# Fitting a nanobody to a helical face of an ANR family regulator

A surface that mixes oily side chains with charged ones asks two things of a binder: it must cover the hydrophobic patches closely, and it must avoid burying a charge without a partner. This site, on an ANR family transcriptional regulator from Aeromonas, is such a surface. Its helices present leucine, isoleucine and phenylalanine among lysines, glutamates and polar amides.

Target sequence: MNKPVLIVSFLKVIGSIRAISHQVIGEFVSKEKYLEIAGQAANLERAKEFKLAAILWIEAQTFALASTNRMWCENRAERCRFMDEKKR

Starting nanobody (VHH): QVQLVESGGGLVQAGGSLRLSCAASGYTSGIIFMGWYRQAPGKERELVAGIMRRTGSTYYADSVKGRFTISRDNAKNTVYLQMNSLKPEDTAVYYCAALDVDTYPGKYWGQGTQVTVSS

Structure prediction before any mutation:
Amino acid sequence: MNKPVLIVSFLKVIGSIRAISHQVIGEFVSKEKYLEIAGQAANLERAKEFKLAAILWIEAQTFALASTNRMWCENRAERCRFMDEKKR
Amino acid sequence: QVQLVESGGGLVQAGGSLRLSCAASGYTSGIIFMGWYRQAPGKERELVAGIMRRTGSTYYADSVKGRFTISRDNAKNTVYLQMNSLKPEDTAVYYCAALDVDTYPGKYWGQGTQVTVSS
């Protein structure tokens, strides 16, 4: 294995590690914000503040990385909007 | 703790305008939502307009869309409600509210400011 090829392969590995580390930190920050906002959306829903709960479920959706969480937020928001209309 | 101070209410003729202000002070870094509720005599308090801190996304009740505009000044931790084309039906006490990530089950509330729209 000649030295130029080994050096290029090593630099690619270092670049990949840095990219993965940056992505993991960004995913942690997004997950933390998701839990904060979705937690408050759930609290508001439990308190029957359905209008604001729906707003926060949609905001939480913007931080959801997994499609299952995005679908959950959409479904909770829809239910909250329905409950708000029925409460009228 | 968060303190909210409202200003800008008053008496105005139908078709007129008012601008409400709400300044937040204290520990404001946890605020995720600020908005305006109103309560007319004999009615429940309703959300009129709001703004999400992180995205700037806005909400308006159907009854005020196109007439009211919420905005923010991040440097002053202040939100504004520009109320145009006011109707007698807009008569209410207007309350500023802030939702914090740690507050449960409630919100921080201002003292309220009276808006009266005469025909």
């Amino acid at each position: 294995m000649n030295k130029p090829v080994l050096i290029v392969s090593f630099l690619k590995v270092i670049g990949s590690i840095r990219a993965i580390s940056h992505q993991v930190i960004g995913e942690f920050v997004s997950k933390e914000k998701y839990l904060e906002i979705a937690g408050q959306a759930a609290n508001l829903e439990r308190a029957k503040e359905f209008k604001l709960a729906a707003i926060l479920w949609i905001e939480a959706q913007t931080f959801a990385l997994a499609s299952t969480n995005r679908m959950w937020c959409e479904n909770r928001a829809e239910r909250c909007r329905f409950m708000d209309e029925k409460k009228r | 703790q968060v303190q909210l101070v409202e200003s800008g209410g008053g008496l105005v003729q139908a078709g007129g305008s008012l601008r409400l202000s709400c300044a937040a002070s204290g520990y404001t870094s946890g605020i995720i939502f600020m908005g305006w509720y109103r309560q007319a005599p004999g009615k429940e308090r309703e959300l009129v307009a709001g703004i999400m801190r992180r995205t700037g996304s806005t909400y308006y009740a159907d009854s005020v869309k196109g007439r009211f505009t919420i905005s923010r000044d991040n440097a002053k931790n202040t939100v504004y409600l520009q109320m145009n084309s006011l109707k007698p039906e807009d008569t209410a006490v207007y309350y500023c509210a802030a939702l914090d990530v740690d507050t449960y089950p409630g919100k921080y509330w201002g003292q309220g400011t009276q808006v009266t729209v005469s025909s």

Numbering runs sequentially along each chain and follows no antibody scheme. All structures and outcomes here are model predictions, untested by experiment.

At the start, the nanobody's CDR1 touches target Q40 and L52. CDR2 reaches target K33, K51, I55, L56, E59 and F63, while CDR3 meets target Q40, N43, E49 and L56. Each mutant is built on and compared with the reference, the best design so far.

## D102Y

D102Y, in CDR3, has a positive predicted effect. Aspartate and tyrosine both only graze target Q40, so the contacts do not explain the gain. This mutant becomes the reference.

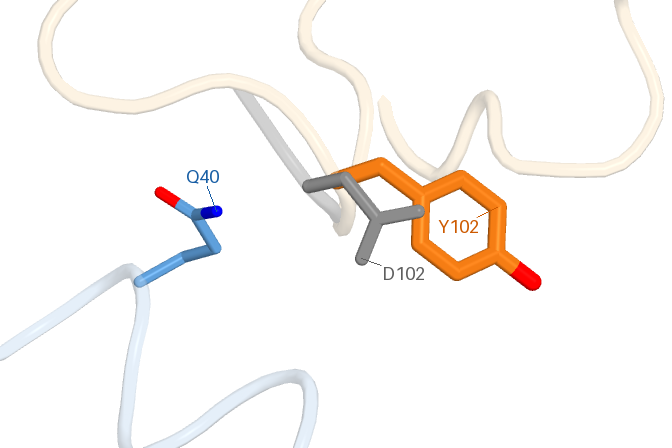
D102Y beside target Q40, with the old side chain gray, the new one orange and target residues blue. Dashes in these pictures mark polar contacts in a single prediction; the description keeps to bonds found in a majority of the models.

## M52H

M52H, in CDR2, is computed to be strongly unfavorable. Binder M52 lies against target L56 and E59, whereas the histidine mutant cannot be placed reliably on the target. A polar ring may be a poor substitute for a nonpolar chain next to leucine. The reference keeps M52.

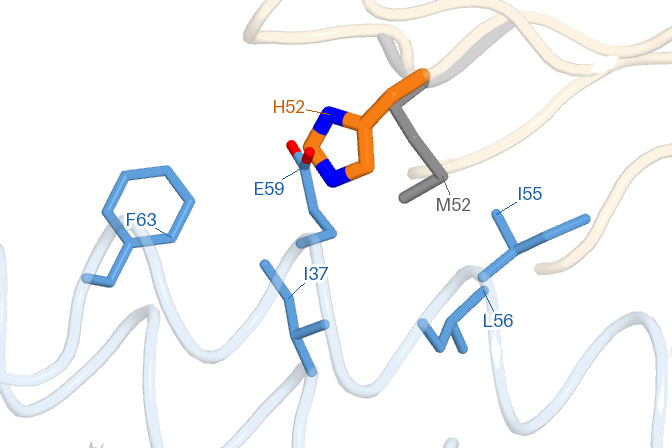
M52H laid onto the reference pose, near target I37, I55, L56, E59 and F63.

## I32T/Y104F

I32T/Y104F is a much poorer predicted binder and is dropped. In the reference, I32 of CDR1 rests against target Q40, and Y104 of CDR3 against target N43. The mutant has no dependable pose. One mutation shrinks a hydrophobic side chain and adds a hydroxyl, the other removes a hydroxyl, and this pair alone cannot show which matters.

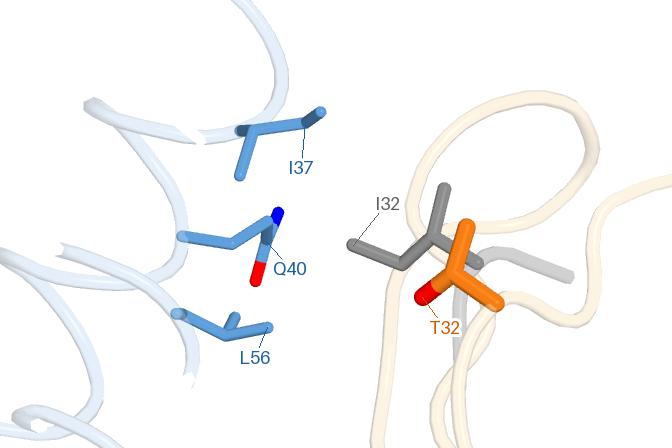
I32T with target I37, Q40 and L56.

## L99F/Y102F

For L99F/Y102F, both in CDR3, the predicted effect is strongly negative. Binder L99 contacts target L56, and Y102 only brushes target Q40. The mutant's placement is uncertain. Phenylalanine may crowd a space that suits leucine, though the lost hydroxyl at binder position 102 could also contribute. Neither mutation is kept.

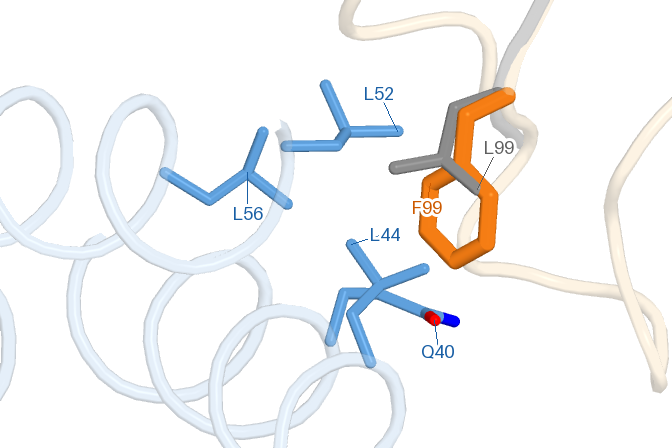
L99F laid onto the reference pose, among target Q40, L44, L52 and L56.

## Y104F

Y104F alone leaves predicted binding about unchanged. Phenylalanine lies against target N43 as tyrosine does, so the hydroxyl appears dispensable. This points to I32T as the likely source of the loss in I32T/Y104F. The reference retains Y104.

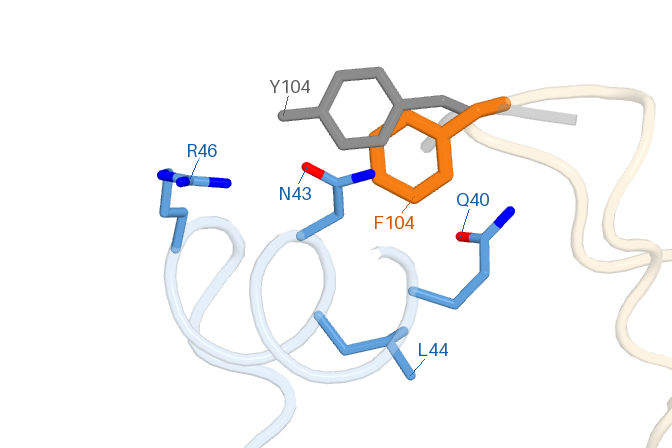
Y104F near target Q40, N43, L44 and R46.

## M52H/T55H

M52H/T55H is computed to be highly unfavorable and is set aside. Binder T55, in CDR2, normally hydrogen-bonds to target E59 and touches F63, but no credible pose emerges for this mutant. M52H already does comparable damage alone, so little can be learned about T55H.

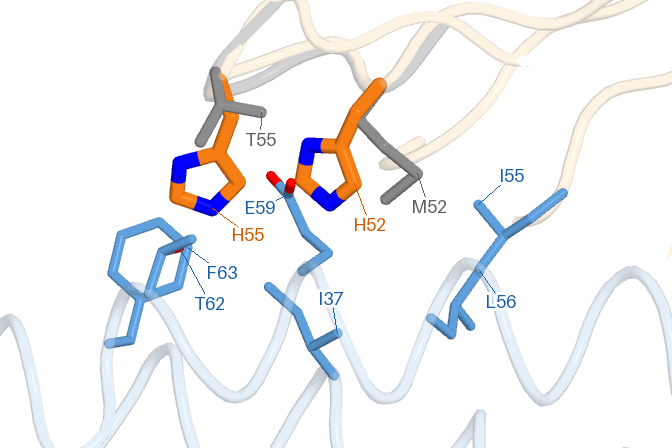
M52H/T55H laid onto the reference pose, near target I37, I55, L56, E59, T62 and F63.

## S57R/T103S

S57R/T103S is a better predicted binder and becomes the reference. In CDR2, S57 scarcely reaches target E59. Arginine forms a salt bridge with that glutamate, hydrogen-bonds to target T62 and lies along target I58, using both its charged tip and its long carbon stem.

In CDR3, S103 keeps the backbone hydrogen bond that T103 makes to target Q40. The new contacts suggest that arginine drives the gain, although the mutations are not separated.

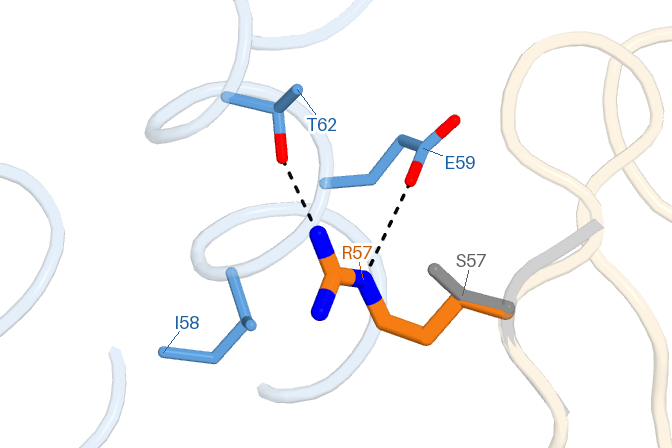
S57R with target I58, E59 and T62.

## R57S/V101I

The predicted effect of R57S/V101I is sharply negative. Returning binder position 57 to serine gives up the contacts with target I58, E59 and T62, and binder R54 also loses touch with target K33. In CDR3, I101 preserves valine's contact with target E36 and its backbone hydrogen bond to Q40. Losing arginine is the likelier cause, but a cost from the larger isoleucine cannot be excluded. The reference stands.

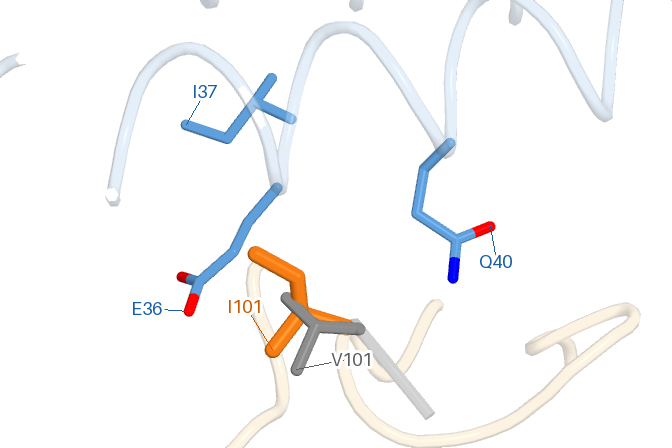
V101I beside target E36, I37 and Q40.

## M52F/P105G

M52F/P105G is computed to be roughly neutral. Binder F52 keeps methionine's contacts with target L56 and E59 and adds I55. In CDR3, P105 grazes target E49, while glycine also comes lightly against Q40, N43 and L44.

Elsewhere, binder I32 gains target I37, but binder Y59 loses K51, and R57 trades packing against I58 for T62. Gains and losses may cancel, and neither mutation is adopted here. Since a phenyl ring can fit at binder position 52, histidine's difficulty is more plausibly polarity than ring shape.

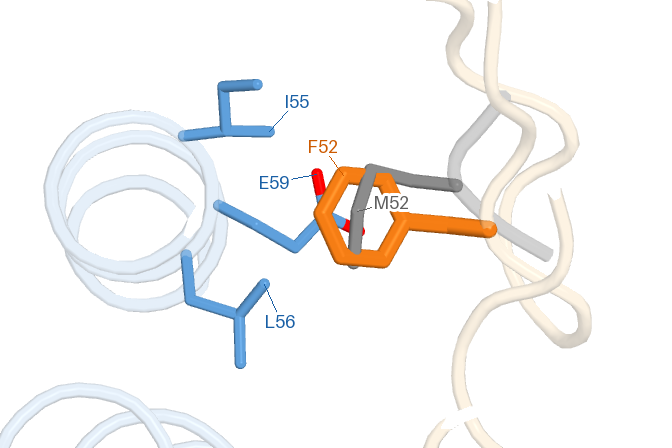
M52F with target I55, L56 and E59.

## R57Q/Y59E

R57Q/Y59E, both in CDR2, is a poorer predicted binder and is not carried forward. Glutamine holds none of arginine's target contacts steadily. The new glutamate at binder position 59 still touches target K51 and I55, and replaces tyrosine's hydrogen bond to K51 with a salt bridge.

The pose also shifts. Binder I32 moves from target Q40 to L56, binder Y37 meets E49, and binder R54 leaves K33 and E36. A new salt bridge does not guarantee a net gain when other contacts are lost.

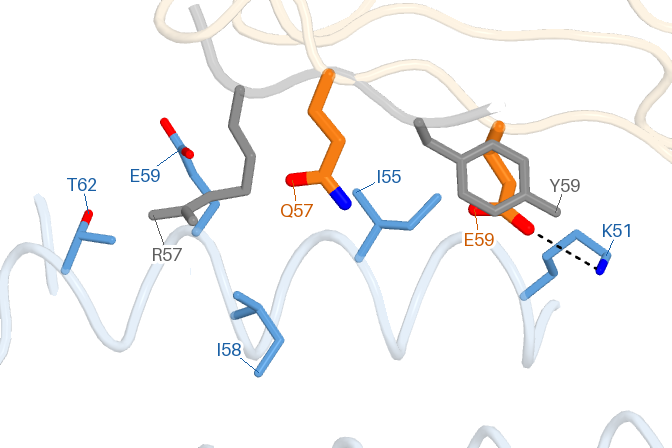
R57Q/Y59E near target K51, I55, I58, E59 and T62.

## I32P

I32P has a strongly negative predicted effect. With proline replacing the isoleucine that rests against target Q40, the nanobody has no reliable placement. Proline offers less reach and constrains the backbone, either of which could disturb CDR1. The reference keeps I32.

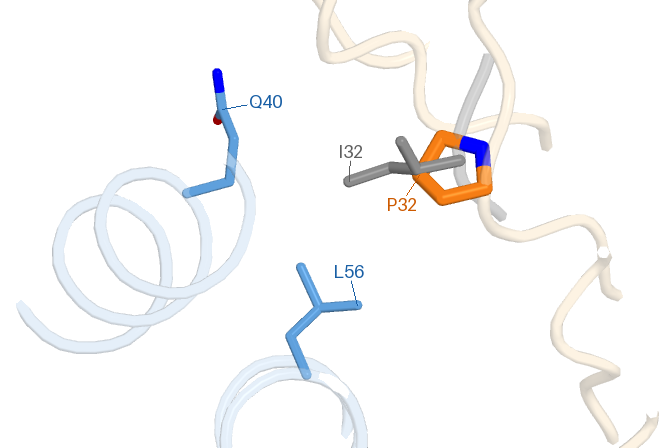
I32P near target Q40 and L56.

## I32P/M52V

I32P/M52V is a far poorer predicted binder and is discarded. It alters the binder side chains facing target Q40, L56 and E59, and its pose is unresolved. Because I32P is enough to cause such a loss, valine at binder position 52 cannot be judged.

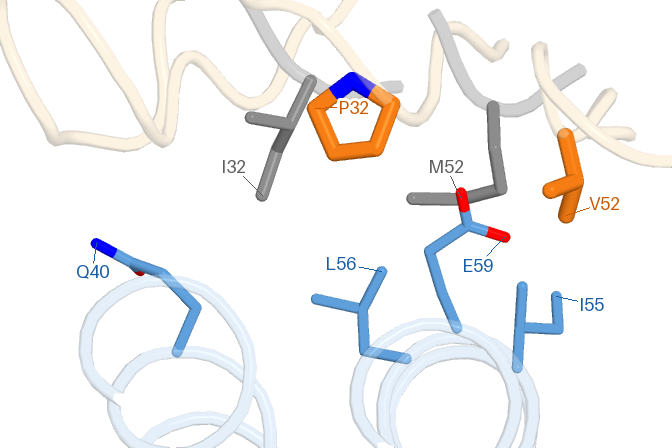
I32P/M52V with target Q40, I55, L56 and E59.

## R54D/P105G

R54D/P105G is computed to be favorable and becomes the reference. Binder R54, in CDR2, forms a salt bridge with target E36 but lies against the like-charged target K33. Aspartate pairs with K33 instead and keeps the contact with F63, although it sits near the negative target E59.

Binder G105 again makes only glancing contacts, and binder D100 loses its backbone hydrogen bond to target Q40. Charge matching at K33 is a plausible explanation, but neither mutation is tested alone.

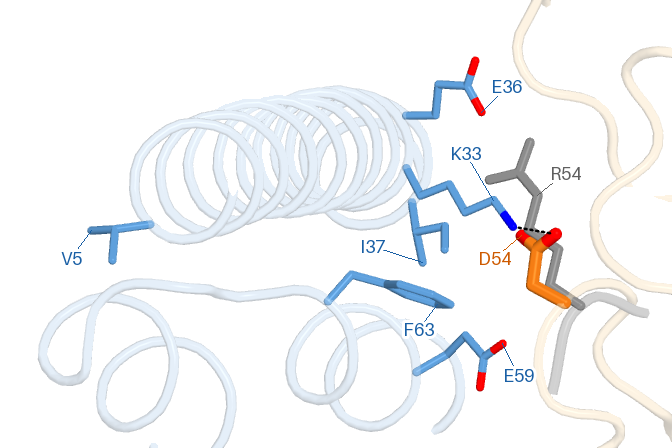
R54D among target V5, K33, E36, I37, E59 and F63.

## I32H/Y104T

For I32H/Y104T, the predicted effect is heavily negative. Binder I32 now fits against target I37 and Q40, whereas histidine only skims these and L56. Binder Y104 is by now a marginal contact with target Q40 and N43, and threonine just reaches N43. Binder V101 also loses target E36. Looser packing at position 32 fits the earlier losses there, though Y104T may contribute. Both mutations are dropped.

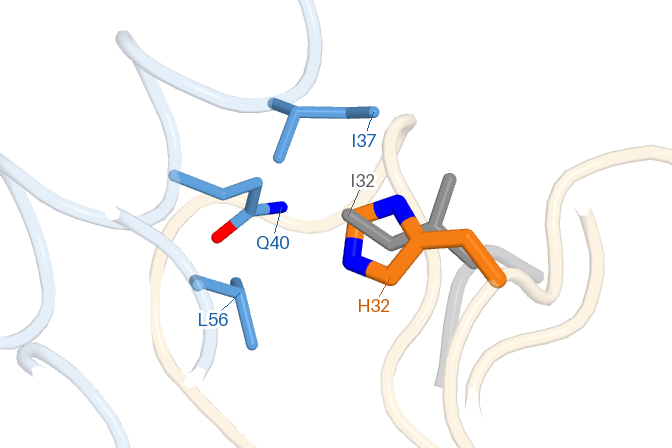
I32H beside target I37, Q40 and L56.

## R57D/G105N

R57D/G105N is computed to be very unfavorable, so the reference holds. Aspartate puts a negative charge against target E59, where arginine supplies a salt bridge, and gives up target I58 and T62. Binder N105 has no steady target contact. Binder D54 also loses target F63, and T55 loses its backbone hydrogen bond to E59. Repulsion probably unsettles CDR2, but the asparagine's share is unknown.

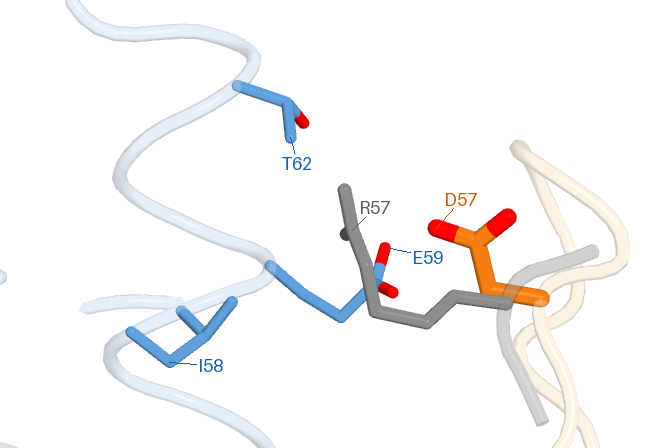
R57D with target I58, E59 and T62.

## M52L

M52L makes little difference to predicted binding. Methionine here touches target I55, L56 and E59, while leucine retains only E59. The contacts do not explain this tolerance, although both side chains are nonpolar and similar in size. M52 stays.

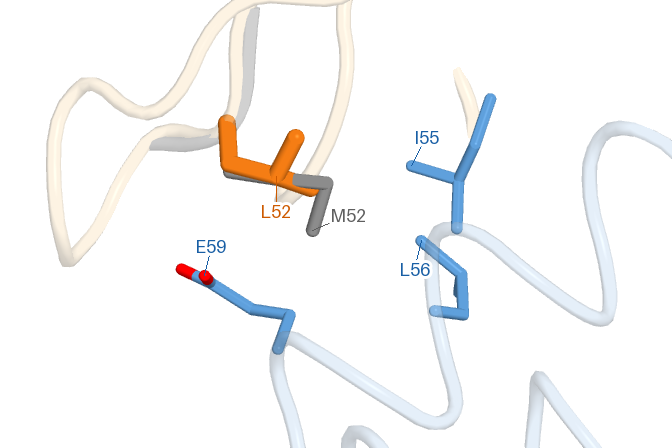
M52L near target I55, L56 and E59.

## F33E/V101I

F33E/V101I is a poorer predicted binder and is not kept. In CDR1, glutamate still touches target L52, but it puts a charge where phenylalanine offers a hydrophobic ring. Binder I101 again preserves valine's contacts with target E36 and Q40.

Elsewhere, binder L99 gains target L44 and D100 regains its hydrogen bond to Q40, while Y59 loses K51. Shielding a carboxylate from water beside leucine is a likely cost, but V101I appears in two losing mutants and is never isolated.

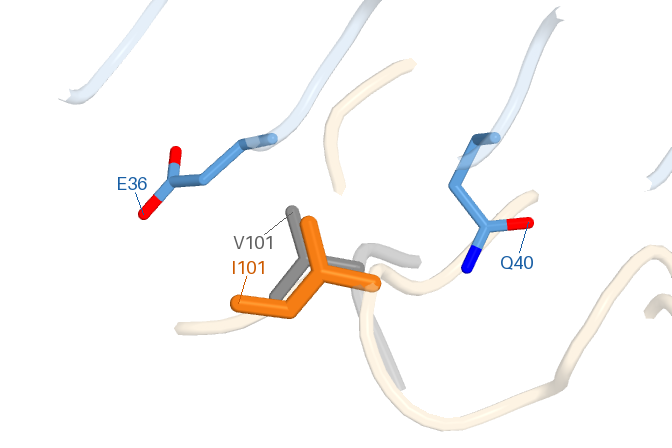
V101I with target E36 and Q40.

## The final design

The best design carries R54D/S57R/D102Y/T103S/P105G. It is a much better predicted binder than the starting nanobody, and its interface is modelled with confidence.

Final sequence: QVQLVESGGGLVQAGGSLRLSCAASGYTSGIIFMGWYRQAPGKERELVAGIMRDTGRTYYADSVKGRFTISRDNAKNTVYLQMNSLKPEDTAVYYCAALDVYSYGGKYWGQGTQVTVSS

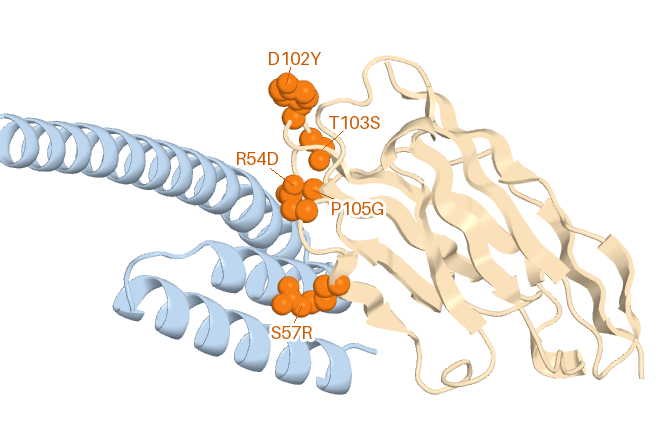
The final complex, with the target pale blue, the binder pale orange and side chains that differ from the start as orange spheres.

## What this target wants

The predictions favor nonpolar binder side chains over the hydrophobic middle of the site: I32 against target I37 and Q40, F33 against L52, L99 against L56, and M52 against I55, L56 and E59. Binder position 32 looks especially demanding, since every replacement tried belongs to a much poorer predicted binder. Position 52 accepts leucine, and phenylalanine at least alongside P105G.

Around that core, they favor matched charges, with binder R57 at target E59 and D54 at K33. The final model also pairs binder R53 with target E36 and K107 with E49, though neither is varied. Binder T55 hydrogen-bonds to target E59, Y59 to K51, and the backbone of V101 to Q40. Tyrosine is preferred to aspartate at binder position 102, for reasons the contacts leave open.

The predictions argue against proline at binder position 32 and histidine at 52. With less certainty, because the evidence comes from paired mutations, they also discourage polar residues at 32, a carboxylate at 33, extra bulk at 99 and giving up the arginine at 57.